# Notes on a Minibinder for a Tetratricopeptide Repeat Protein

The target is a tetratricopeptide repeat protein from Gallionellaceae; the sequence shown may be one domain of it.

Target: MSDQITITLYKERLNADSSDIDAALALGNYYYDEGNAAQAIVYYRIALDINPDLPGVRTDLGAMYWRNENLSQAEQAFRDVIAKDSSFGQAYINLGFLIQNAKGDLVGARAVWQKMLDLNPEHEMASKARELLKQTGATIN

Starting binder, 89 residues: RRRRRRRRRRRRRRRFDRRELERRFRRLQRRYRRLRGSSSSSSSSSSTSSELFRIRSALTLLAVYLSDDDDDDSHFDSVLWIMLDELRE

Modelled complex:
């Protein structure tokens, strides 16, 4: 009940001010958390139309495309993040898993994670990329 | 005096209970071993190989997530959720 009131208020704010990026993000995040990928996509795209330089939001948009089975759009979203900000580590991680899961291409996935390391060895996500490369080269115990 | 806690909603995480993830990790490990053992002799089928890849991928991500429980969360959470859902875990 109170979630519906809050969502209605954000929708009214966005309707009254189409540049209200905080309302768009709040709605996108709500539908993301609810598991409604289709609606999350709608509101994340509105947010990115207002400010296209939000790599975290674009990465989440890619994840929602993936959940919505829009694999080409998911891949493009992750690659767009990397092209604009080659240091955004989460996009490399997500792209690698998309390649592994959707294409069954572990070699391609490892290449993406390795490229993140080569370009960003001091990034906070570098330790995760190293662990991914280590574990995909080892037997599961 | 009651202070209203204004939580900054900068990327709400899908909260994964660590103990629940540890249970899912162990269950997936058993599933992987079973499939690998039963398919080692005859499975060149693409469906079995695809399932083994998906399970291995999920195990890899879970191992990374479980090795670092702090601040890495929202983007891994979404990928983890997608992969576990595809495996019906």
């Amino acid at each position: 009940m109170s979630d519906q009131i809050t969502i209605t208020l954000y929708k009214e704010r966005l309707n009254a001010d189409s540049s209200d990026i905080d309302a768009a993000l709040a709605l996108g995040n709500y539908y993301y958390d609810e598991g409604n990928a289709a609606q999350a996509i709608v509101y994340y795209r509105i947010a990115l139309d207002i400010n296209p330089d939000l790599p975290g939001v674009r990465t989440d948009l890619g994840a929602m495309y993936w959940r919505n089975e829009n694999l080409s759009q998911a891949e493009q979203a992750f690659r767009d993040v990397i092209a604009k900000d080659s240091s955004f580590g989460q996009a490399y991680i997500n792209l690698g898993f998309l390649i592994q899961n959707a294409k069954g291409d572990l070699v391609g996935a490892r290449a993406v994670w390795q490229k993140m390391l080569d370009l960003n060895p001091e990034h906070e996500m570098a330790s995760k990329a190293r662990e991914l490369l280590k574990q995909t080269g080892a037997t599961i115990n | 005096r009651r202070r209203r806690r204004r939580r900054r909603r900068r990327r709400r995480r899908r909260r994964f209970d660590r103990r629940e993830l540890e249970r899912r990790f162990r269950r997936l490990q058993r599933r992987y071993r079973r499939l690998r053992g039963s398919s080692s002799s005859s499975s060149s089928s693409s469906s079995t190989s695809s399932e083994l890849f998906r399970i291995r991928s999920a195990l890899t991500l879970l191992a990374v997530y479980l090795s670092d429980d702090d601040d890495d969360d929202s983007h891994f959470d979404s990928v983890l959720w997608i992969m576990l859902d595809e495996l019906r875990e």

Every structure and every outcome in these notes is a computer prediction, and none has been checked by experiment.

## The Third Helix of the Binder

The first candidate carries one substitution, S78D. The S78D variant probably binds the target better than the starting design, so it becomes the reference. In the binder's third helix, Ser78 only packs against the target's Tyr32. Asp78 keeps that packing and adds a hydrogen bond to Tyr32, while the binder's Met83 gains contact with the target's Trp66. A likely reason is that the longer, charged side chain offers Tyr32 a polar partner as well as a surface.

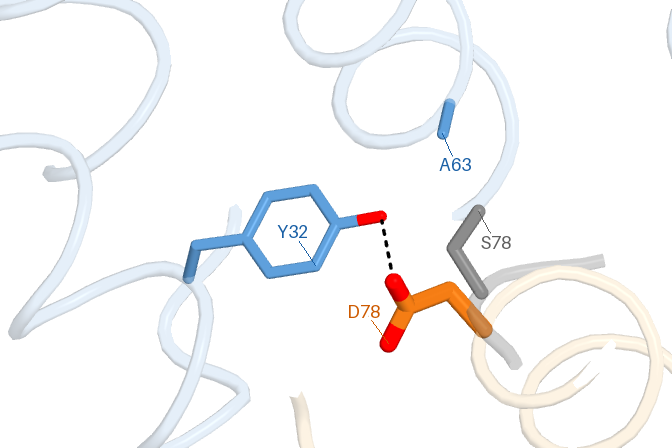
Close-up of S78D, with the old side chain in gray, the new one in orange, and the target's Tyr32 and Ala63 in blue. Only one of the repeated predictions is pictured each time, with dashes for its possible hydrogen bonds; the discussion ignores those that don't recur across predictions.

The next candidate pairs I82M with E86K. Modelled in complex with the target, this variant is seemingly no different as a binder, and the reference stays. Ile82 packs on the target's Ala63, Trp66 and Arg67; Met82 keeps the last two. Glu86 hydrogen-bonds to the target's Asn101, whereas Lys86 forms a salt bridge with the target's Glu69. Small gains and losses elsewhere accompany the swap. Perhaps the new pairing of opposite charges offsets what is lost.

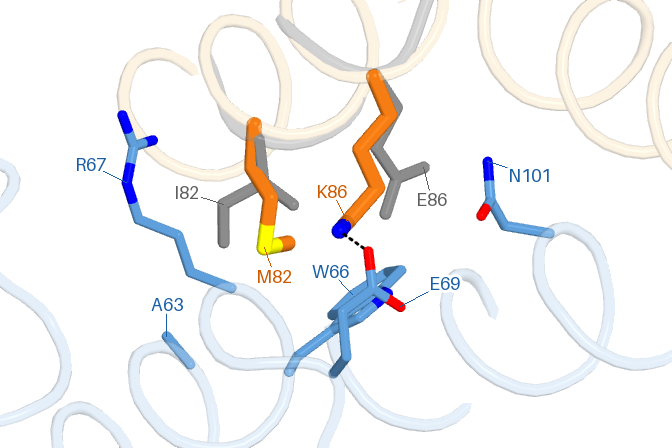
Close-up of I82M and E86K, with the target's Ala63, Trp66, Arg67, Glu69 and Asn101.

## The Second Helix of the Binder

Two substitutions come together here, F53H and V64R. The interface with the target is plausibly far less stable after them, and the reference is kept. In the reference, Phe53 packs on the target's Lys103 and Gly104, and Val64 on its Glu131 and Leu132. For the variant, the model finds no placement it trusts, so new contacts cannot be read. Arg64 may be a poor fit beside nonpolar Leu132, but the pair does not show which change does the harm.

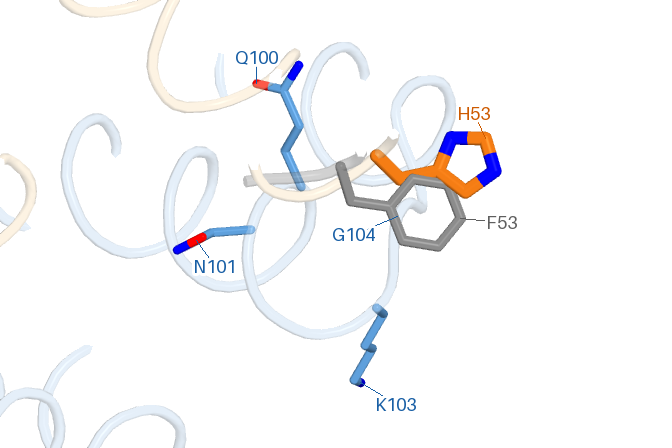
Close-up of F53H, the variant laid onto the earlier design's pose, with the target's Gln100, Asn101, Lys103 and Gly104.

The following candidate combines R10V, R54K and L61K. Should these be made, recognition of the target is predicted to deteriorate severely; the reference does not change. Arg10, in a binder loop, has only slight contact with the target's Asn29. Arg54 packs on the target's Asn101, and Leu61 on its Phe97. Again the model gives no dependable placement for the variant. A charged lysine facing Phe97 is a plausible culprit, since it replaces a nonpolar side chain, though the three changes are not separated.

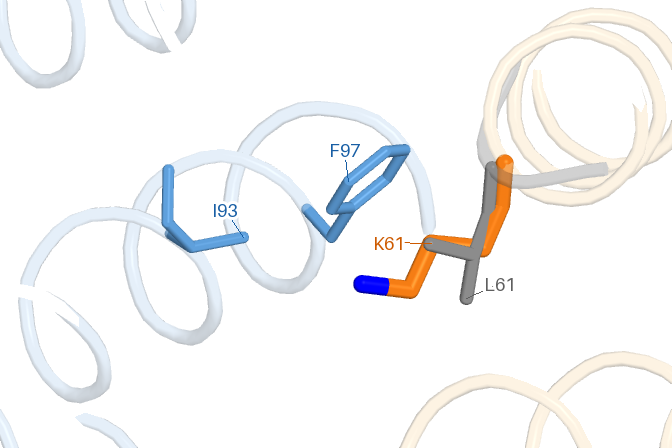
Close-up of L61K, with the target's Ile93 and Phe97.

A further change is made to the binder: F53N with T60I. The predicted outcome for binding is an improvement, and the pair is carried forward as the new reference. Asn53 still packs on the target's Gly104 but gives up Lys103. Thr60 packs on the target's Phe97; Ile60 does too, and also reaches Thr136. Nearby, Ser57 loses its packing on Gln100. The larger nonpolar side chain at 60 probably suits Phe97, but how much each substitution contributes is unknown.

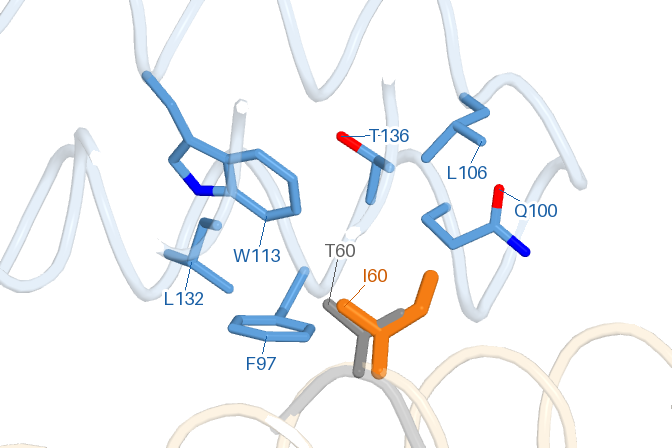
Close-up of T60I, with the target's Phe97, Gln100, Leu106, Trp113, Leu132 and Thr136.

## Where the Second and Third Helices Share the Target

Now consider R54H, V79L and I82L together. The takeaway is that predicted binding holds steady, so the reference remains. His54 packs on the target's Asn101, as Arg54 did. Leu79 keeps the target's Trp66 and Phe97 but not Asn94; Leu82 keeps Trp66 and Arg67 but not the target's Ala63. The modelled pose shifts, the binder's Ala63 picks up packing on the target's Gln135, and Glu86 loses its hydrogen bond to Asn101. Exchanging one nonpolar side chain for another presumably preserves most of the character of this surface.

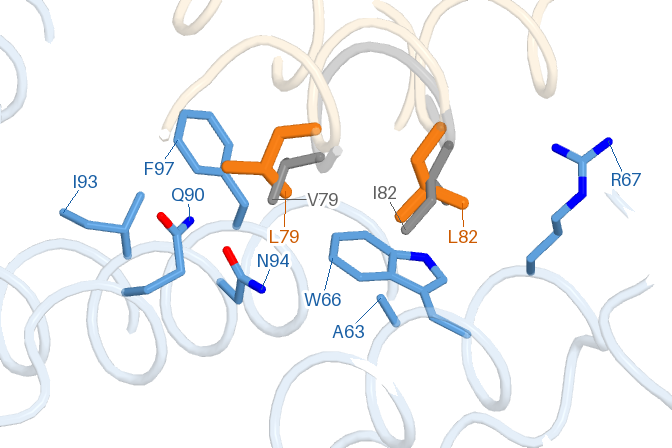
Close-up of V79L and I82L, with the target's Ala63, Trp66, Arg67, Gln90, Ile93, Asn94 and Phe97.

The next candidate joins S57T to F76L. This variant binds the target about equally, probably, and the reference is unchanged. Ser57 packs on the target's Asn101 and hydrogen-bonds to its backbone. Thr57 packs on Phe97, Gln100 and Asn101, with its hydrogen bond now going to Gln100. Phe76 packs on the target's Ile93 and Lys128, while the smaller Leu76 keeps only Lys128. Elsewhere, the binder's Arg10 gains a salt bridge with the target's Asp60, Asn53 gains hydrogen bonds to Gln100, and Ile60 loses Phe97. Gains and losses may roughly cancel.

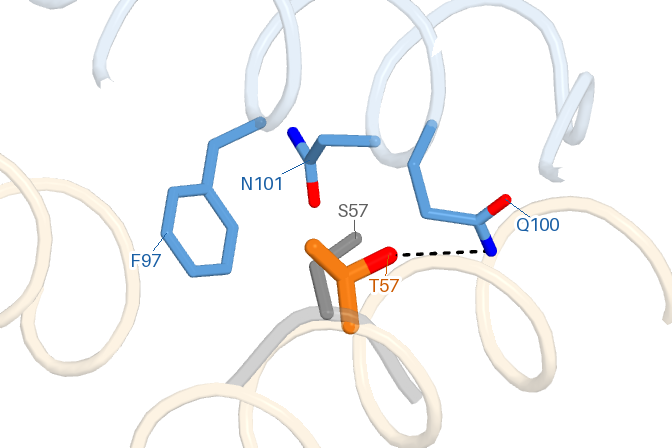
Close-up of S57T, with the target's Phe97, Gln100 and Asn101.

A63L and D72P form the next pair. Modelled against the target, the variant is seemingly no different as a binder, and the reference stands. The binder's Ala63 has only a faint contact with the target's Gln135; Leu63 packs on it properly. Asp72, in the loop before the third helix, grazes the target's Lys128, and Pro72 has no steady contact. The neighbouring Asp73 also loses its salt bridge with Lys128, while Asn53 gains hydrogen bonds to Gln100 and Asn101. The added bulk at 63 may compensate for the lost charge pairing.

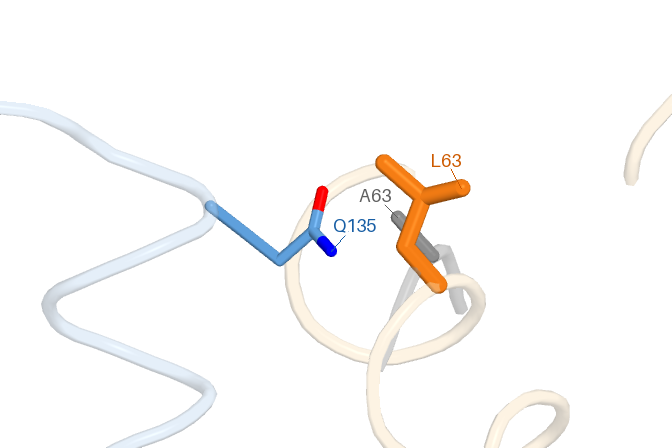
Close-up of A63L, with the target's Gln135.

The next set is R54L, W81D and E86Q. After these substitutions the interface with the target is plausibly less stable, and the reference is retained. Trp81 packs on the target's Tyr32, Gly35 and Arg67; Asp81 has only a weak contact with Arg67. Leu54 loses most of the contact with Asn101, and Gln86 most of that with Trp66 and Asn101. Asp78 also stops packing on Tyr32. Replacing a large aromatic side chain with a small charged one probably matters most, though the three changes arrive together.

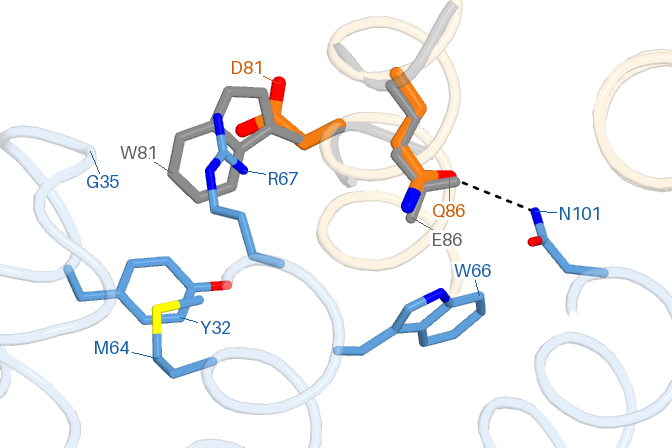
Close-up of W81D and E86Q, with the target's Tyr32, Gly35, Met64, Trp66, Arg67 and Asn101.

## From the End of the Second Helix to the First

Next comes a single substitution, S67D. Should it be made, recognition of the target is expected to continue unaltered, and the reference stays put. Ser67, near the end of the second helix, has a marginal contact with the target's Glu131; Asp67 has an equally marginal one with Gln135. With so little contact either way, the side chain at this position probably carries little weight.

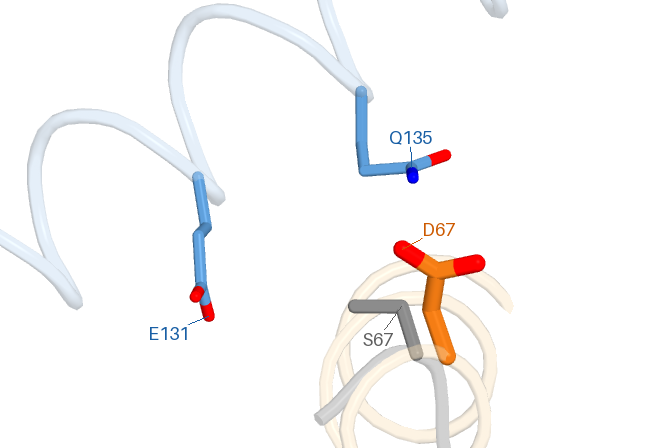
Close-up of S67D, with the target's Glu131 and Gln135.

Another change to the binder couples I60Q with W81D. The predicted outcome is a decline, so neither is carried forward. Ile60 packs on the target's Phe97 and Thr136; Gln60 has a hydrogen bond to Gln100 instead. Asp81 forms a salt bridge with Arg67 but loses Trp81's packing on Tyr32 and Gly35. The pose shifts as well. Both substitutions trade nonpolar surface for polarity, and the new polar contacts apparently do not make up for it.

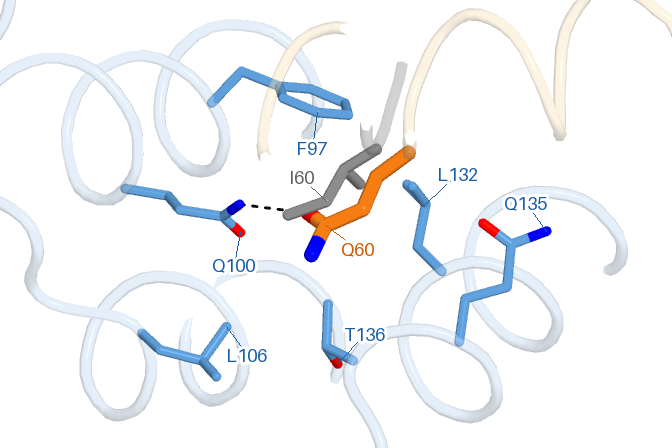
Close-up of I60Q, with the target's Phe97, Gln100, Leu106, Leu132, Gln135 and Thr136.

Consider F76Y, D78E and I82T as a set. The takeaway is that binding is predicted to worsen, and the reference holds. Tyr76 keeps Phe76's packing on the target's Ile93 and Lys128. Glu78 still packs on Tyr32 and gains a salt bridge with Arg67, but loses Asp78's hydrogen bond to Tyr32. Thr82 no longer reaches the target's Ala63, and Trp81 loses Tyr32. Met82 and Leu82 also gave up Ala63 without a predicted penalty, so that loss alone is a weak explanation; Thr82's smaller, more polar side chain may add to it.

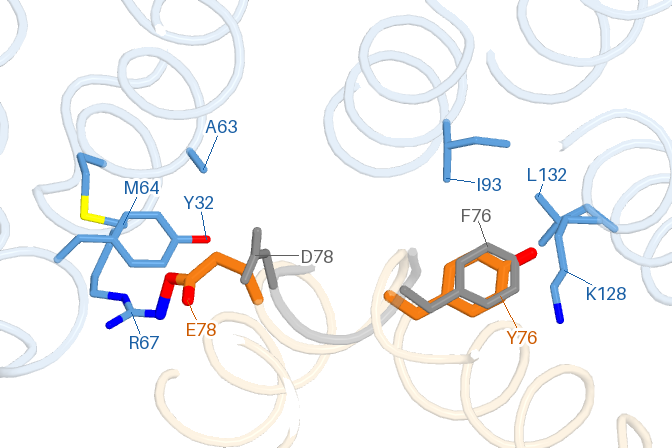
Close-up of D78E and F76Y, with the target's Tyr32, Ala63, Met64, Arg67, Ile93, Lys128 and Leu132.

In the first helix, R30A is made alone. The variant binds the target about equally, probably, and the reference is unaltered. Neither Arg30 nor Ala30 has a steady contact with the target, so removing the charge presumably costs the interface nothing.

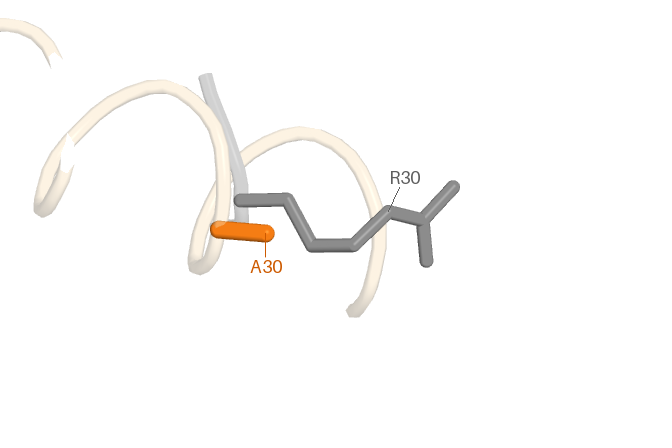
Close-up of R30A, with no target residue close enough to be drawn.

## The Gly104 Edge and the Tyr32 Surface

Position 53 returns with N53Y as the only substitution. Modelled with the target, this variant is seemingly a much weaker binder, and Asn53 stays in the reference. Asn53 packs on the target's Gly104, but no reliable placement emerges for the variant, so there are no new contacts to compare. Size alone is not a safe explanation, because the starting design carried Phe53. The contacts leave this result unexplained.

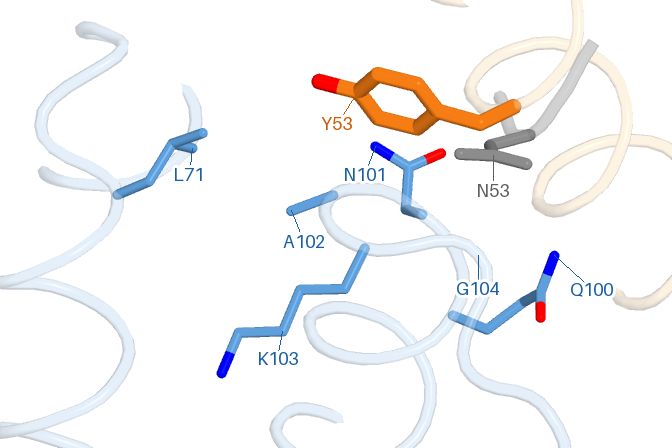
Close-up of N53Y, the variant laid onto the earlier design's pose, with the target's Leu71, Gln100, Asn101, Ala102, Lys103 and Gly104.

The next candidate brings S43G, L61A and W81D together. The interface with the target is plausibly far less stable, and the reference survives. Ser43, in a binder loop, has no steady contact with the target. Leu61 packs on Phe97, and Trp81 on Tyr32, Gly35 and Arg67. The variant has no trustworthy modelled placement. Shrinking one nonpolar side chain while removing a large aromatic one probably strips away too much packing, though the shares cannot be divided.

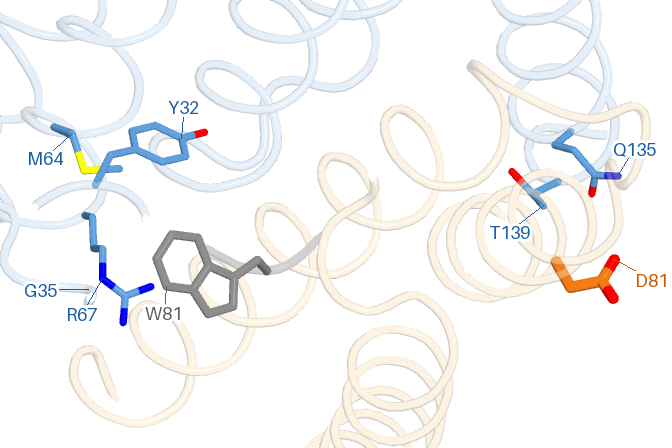
Close-up of W81D, the variant laid onto the earlier design's pose, with the target's Tyr32, Gly35, Met64, Arg67, Gln135 and Thr139.

## The Connecting Loop and the Start of the Third Helix

D68T is made alone in the loop after the second helix. Should it be made, recognition of the target is predicted to continue as before, and the reference is kept. Asp68 only brushes the target's Lys128; Thr68 brushes Lys128 and Glu131. The negative charge seems to earn little here, probably because its contact is already slight.

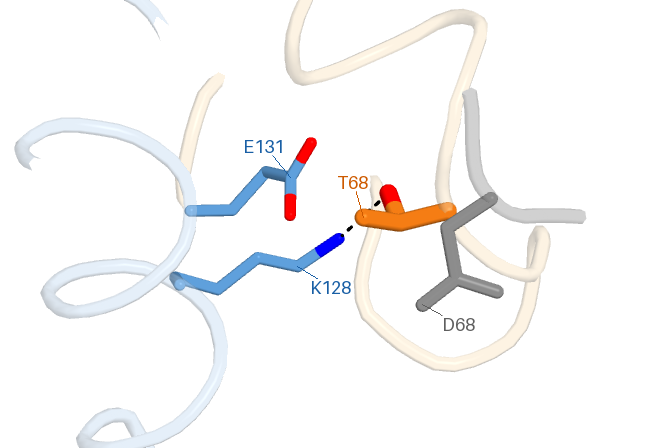
Close-up of D68T, with the target's Lys128 and Glu131.

One more change to the binder unites A63G, H75G and E86Q. The predicted outcome is an improvement, and all three enter the reference. Gly63 makes a backbone hydrogen bond to the target's Gln135, where Ala63 had only a faint contact. Gly75 keeps His75's backbone hydrogen bond to Gln90 but loses the packing on Met125. Gln86 keeps the hydrogen bond to Asn101 and drops the one to Trp66, while Ser57 regains packing on Gln100. The histidine side chain is apparently dispensable here, but the gain cannot be assigned to any one substitution.

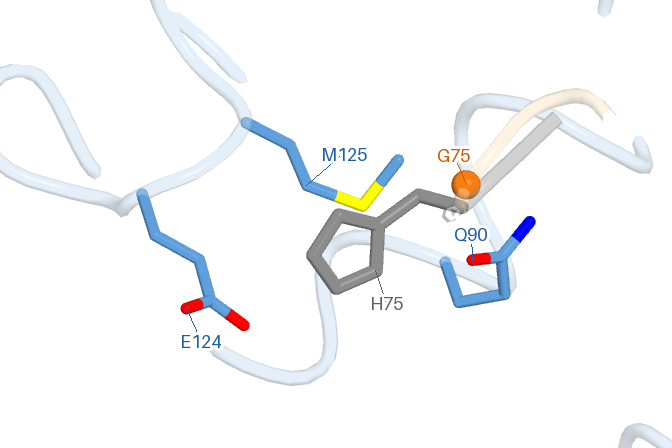
Close-up of H75G, with the target's Gln90, Glu124 and Met125.

This last reference is the best design overall, and it is predicted to be far better than the start. It carries F53N, T60I, A63G, H75G, S78D and E86Q.

Final binder: RRRRRRRRRRRRRRRFDRRELERRFRRLQRRYRRLRGSSSSSSSSSSTSSELNRIRSALILLGVYLSDDDDDDSGFDDVLWIMLDQLRE

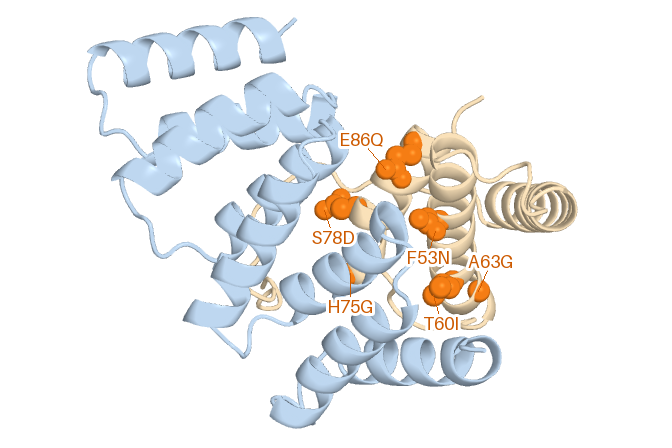
The whole final complex, with the target in pale blue, the binder in pale orange, and the side chains that differ from the start as orange spheres.

## What This Target Asks of a Binder

The predictions favor a nonpolar core across the binder's second and third helices. Position 61 faces the target's Phe97 and seems to need leucine: lysine and alanine both appear in candidates that fail badly, though always with other changes. Position 60 favors isoleucine over glutamine, with the same caution. Positions 79 and 82 accept other sizable nonpolar side chains, while threonine at 82 appears only in a weaker combination.

Trp81 should stay. Aspartate replaces it in three candidates, all predicted to be worse, even when it forms a salt bridge with Arg67. Each has companion changes, so the evidence is consistent rather than isolated.

Beside Tyr32, Asp78 has the clearest support, because S78D was made alone. It does sit near the target's Asp60, a like charge, so the position is not ideal in every respect. At 53, asparagine is favored and tyrosine is strongly disfavored, for reasons the contacts do not reveal. Position 86 wants a polar side chain able to reach Asn101 or Glu69, and glycine is acceptable at 63 and 75, where the backbone makes the contact.

In the final model, Arg9, Arg11 and Arg12 form salt bridges with the target's acidic Asp60 and Asp3. That charge match looks sensible, but no candidate changes those three residues. Positions 30, 67 and 68 tolerate the single substitutions made there, so they are better places to adjust other properties than to seek affinity. What to avoid, above all, is putting charge or small side chains where the binder meets Phe97, Trp66 and Tyr32 with nonpolar surface.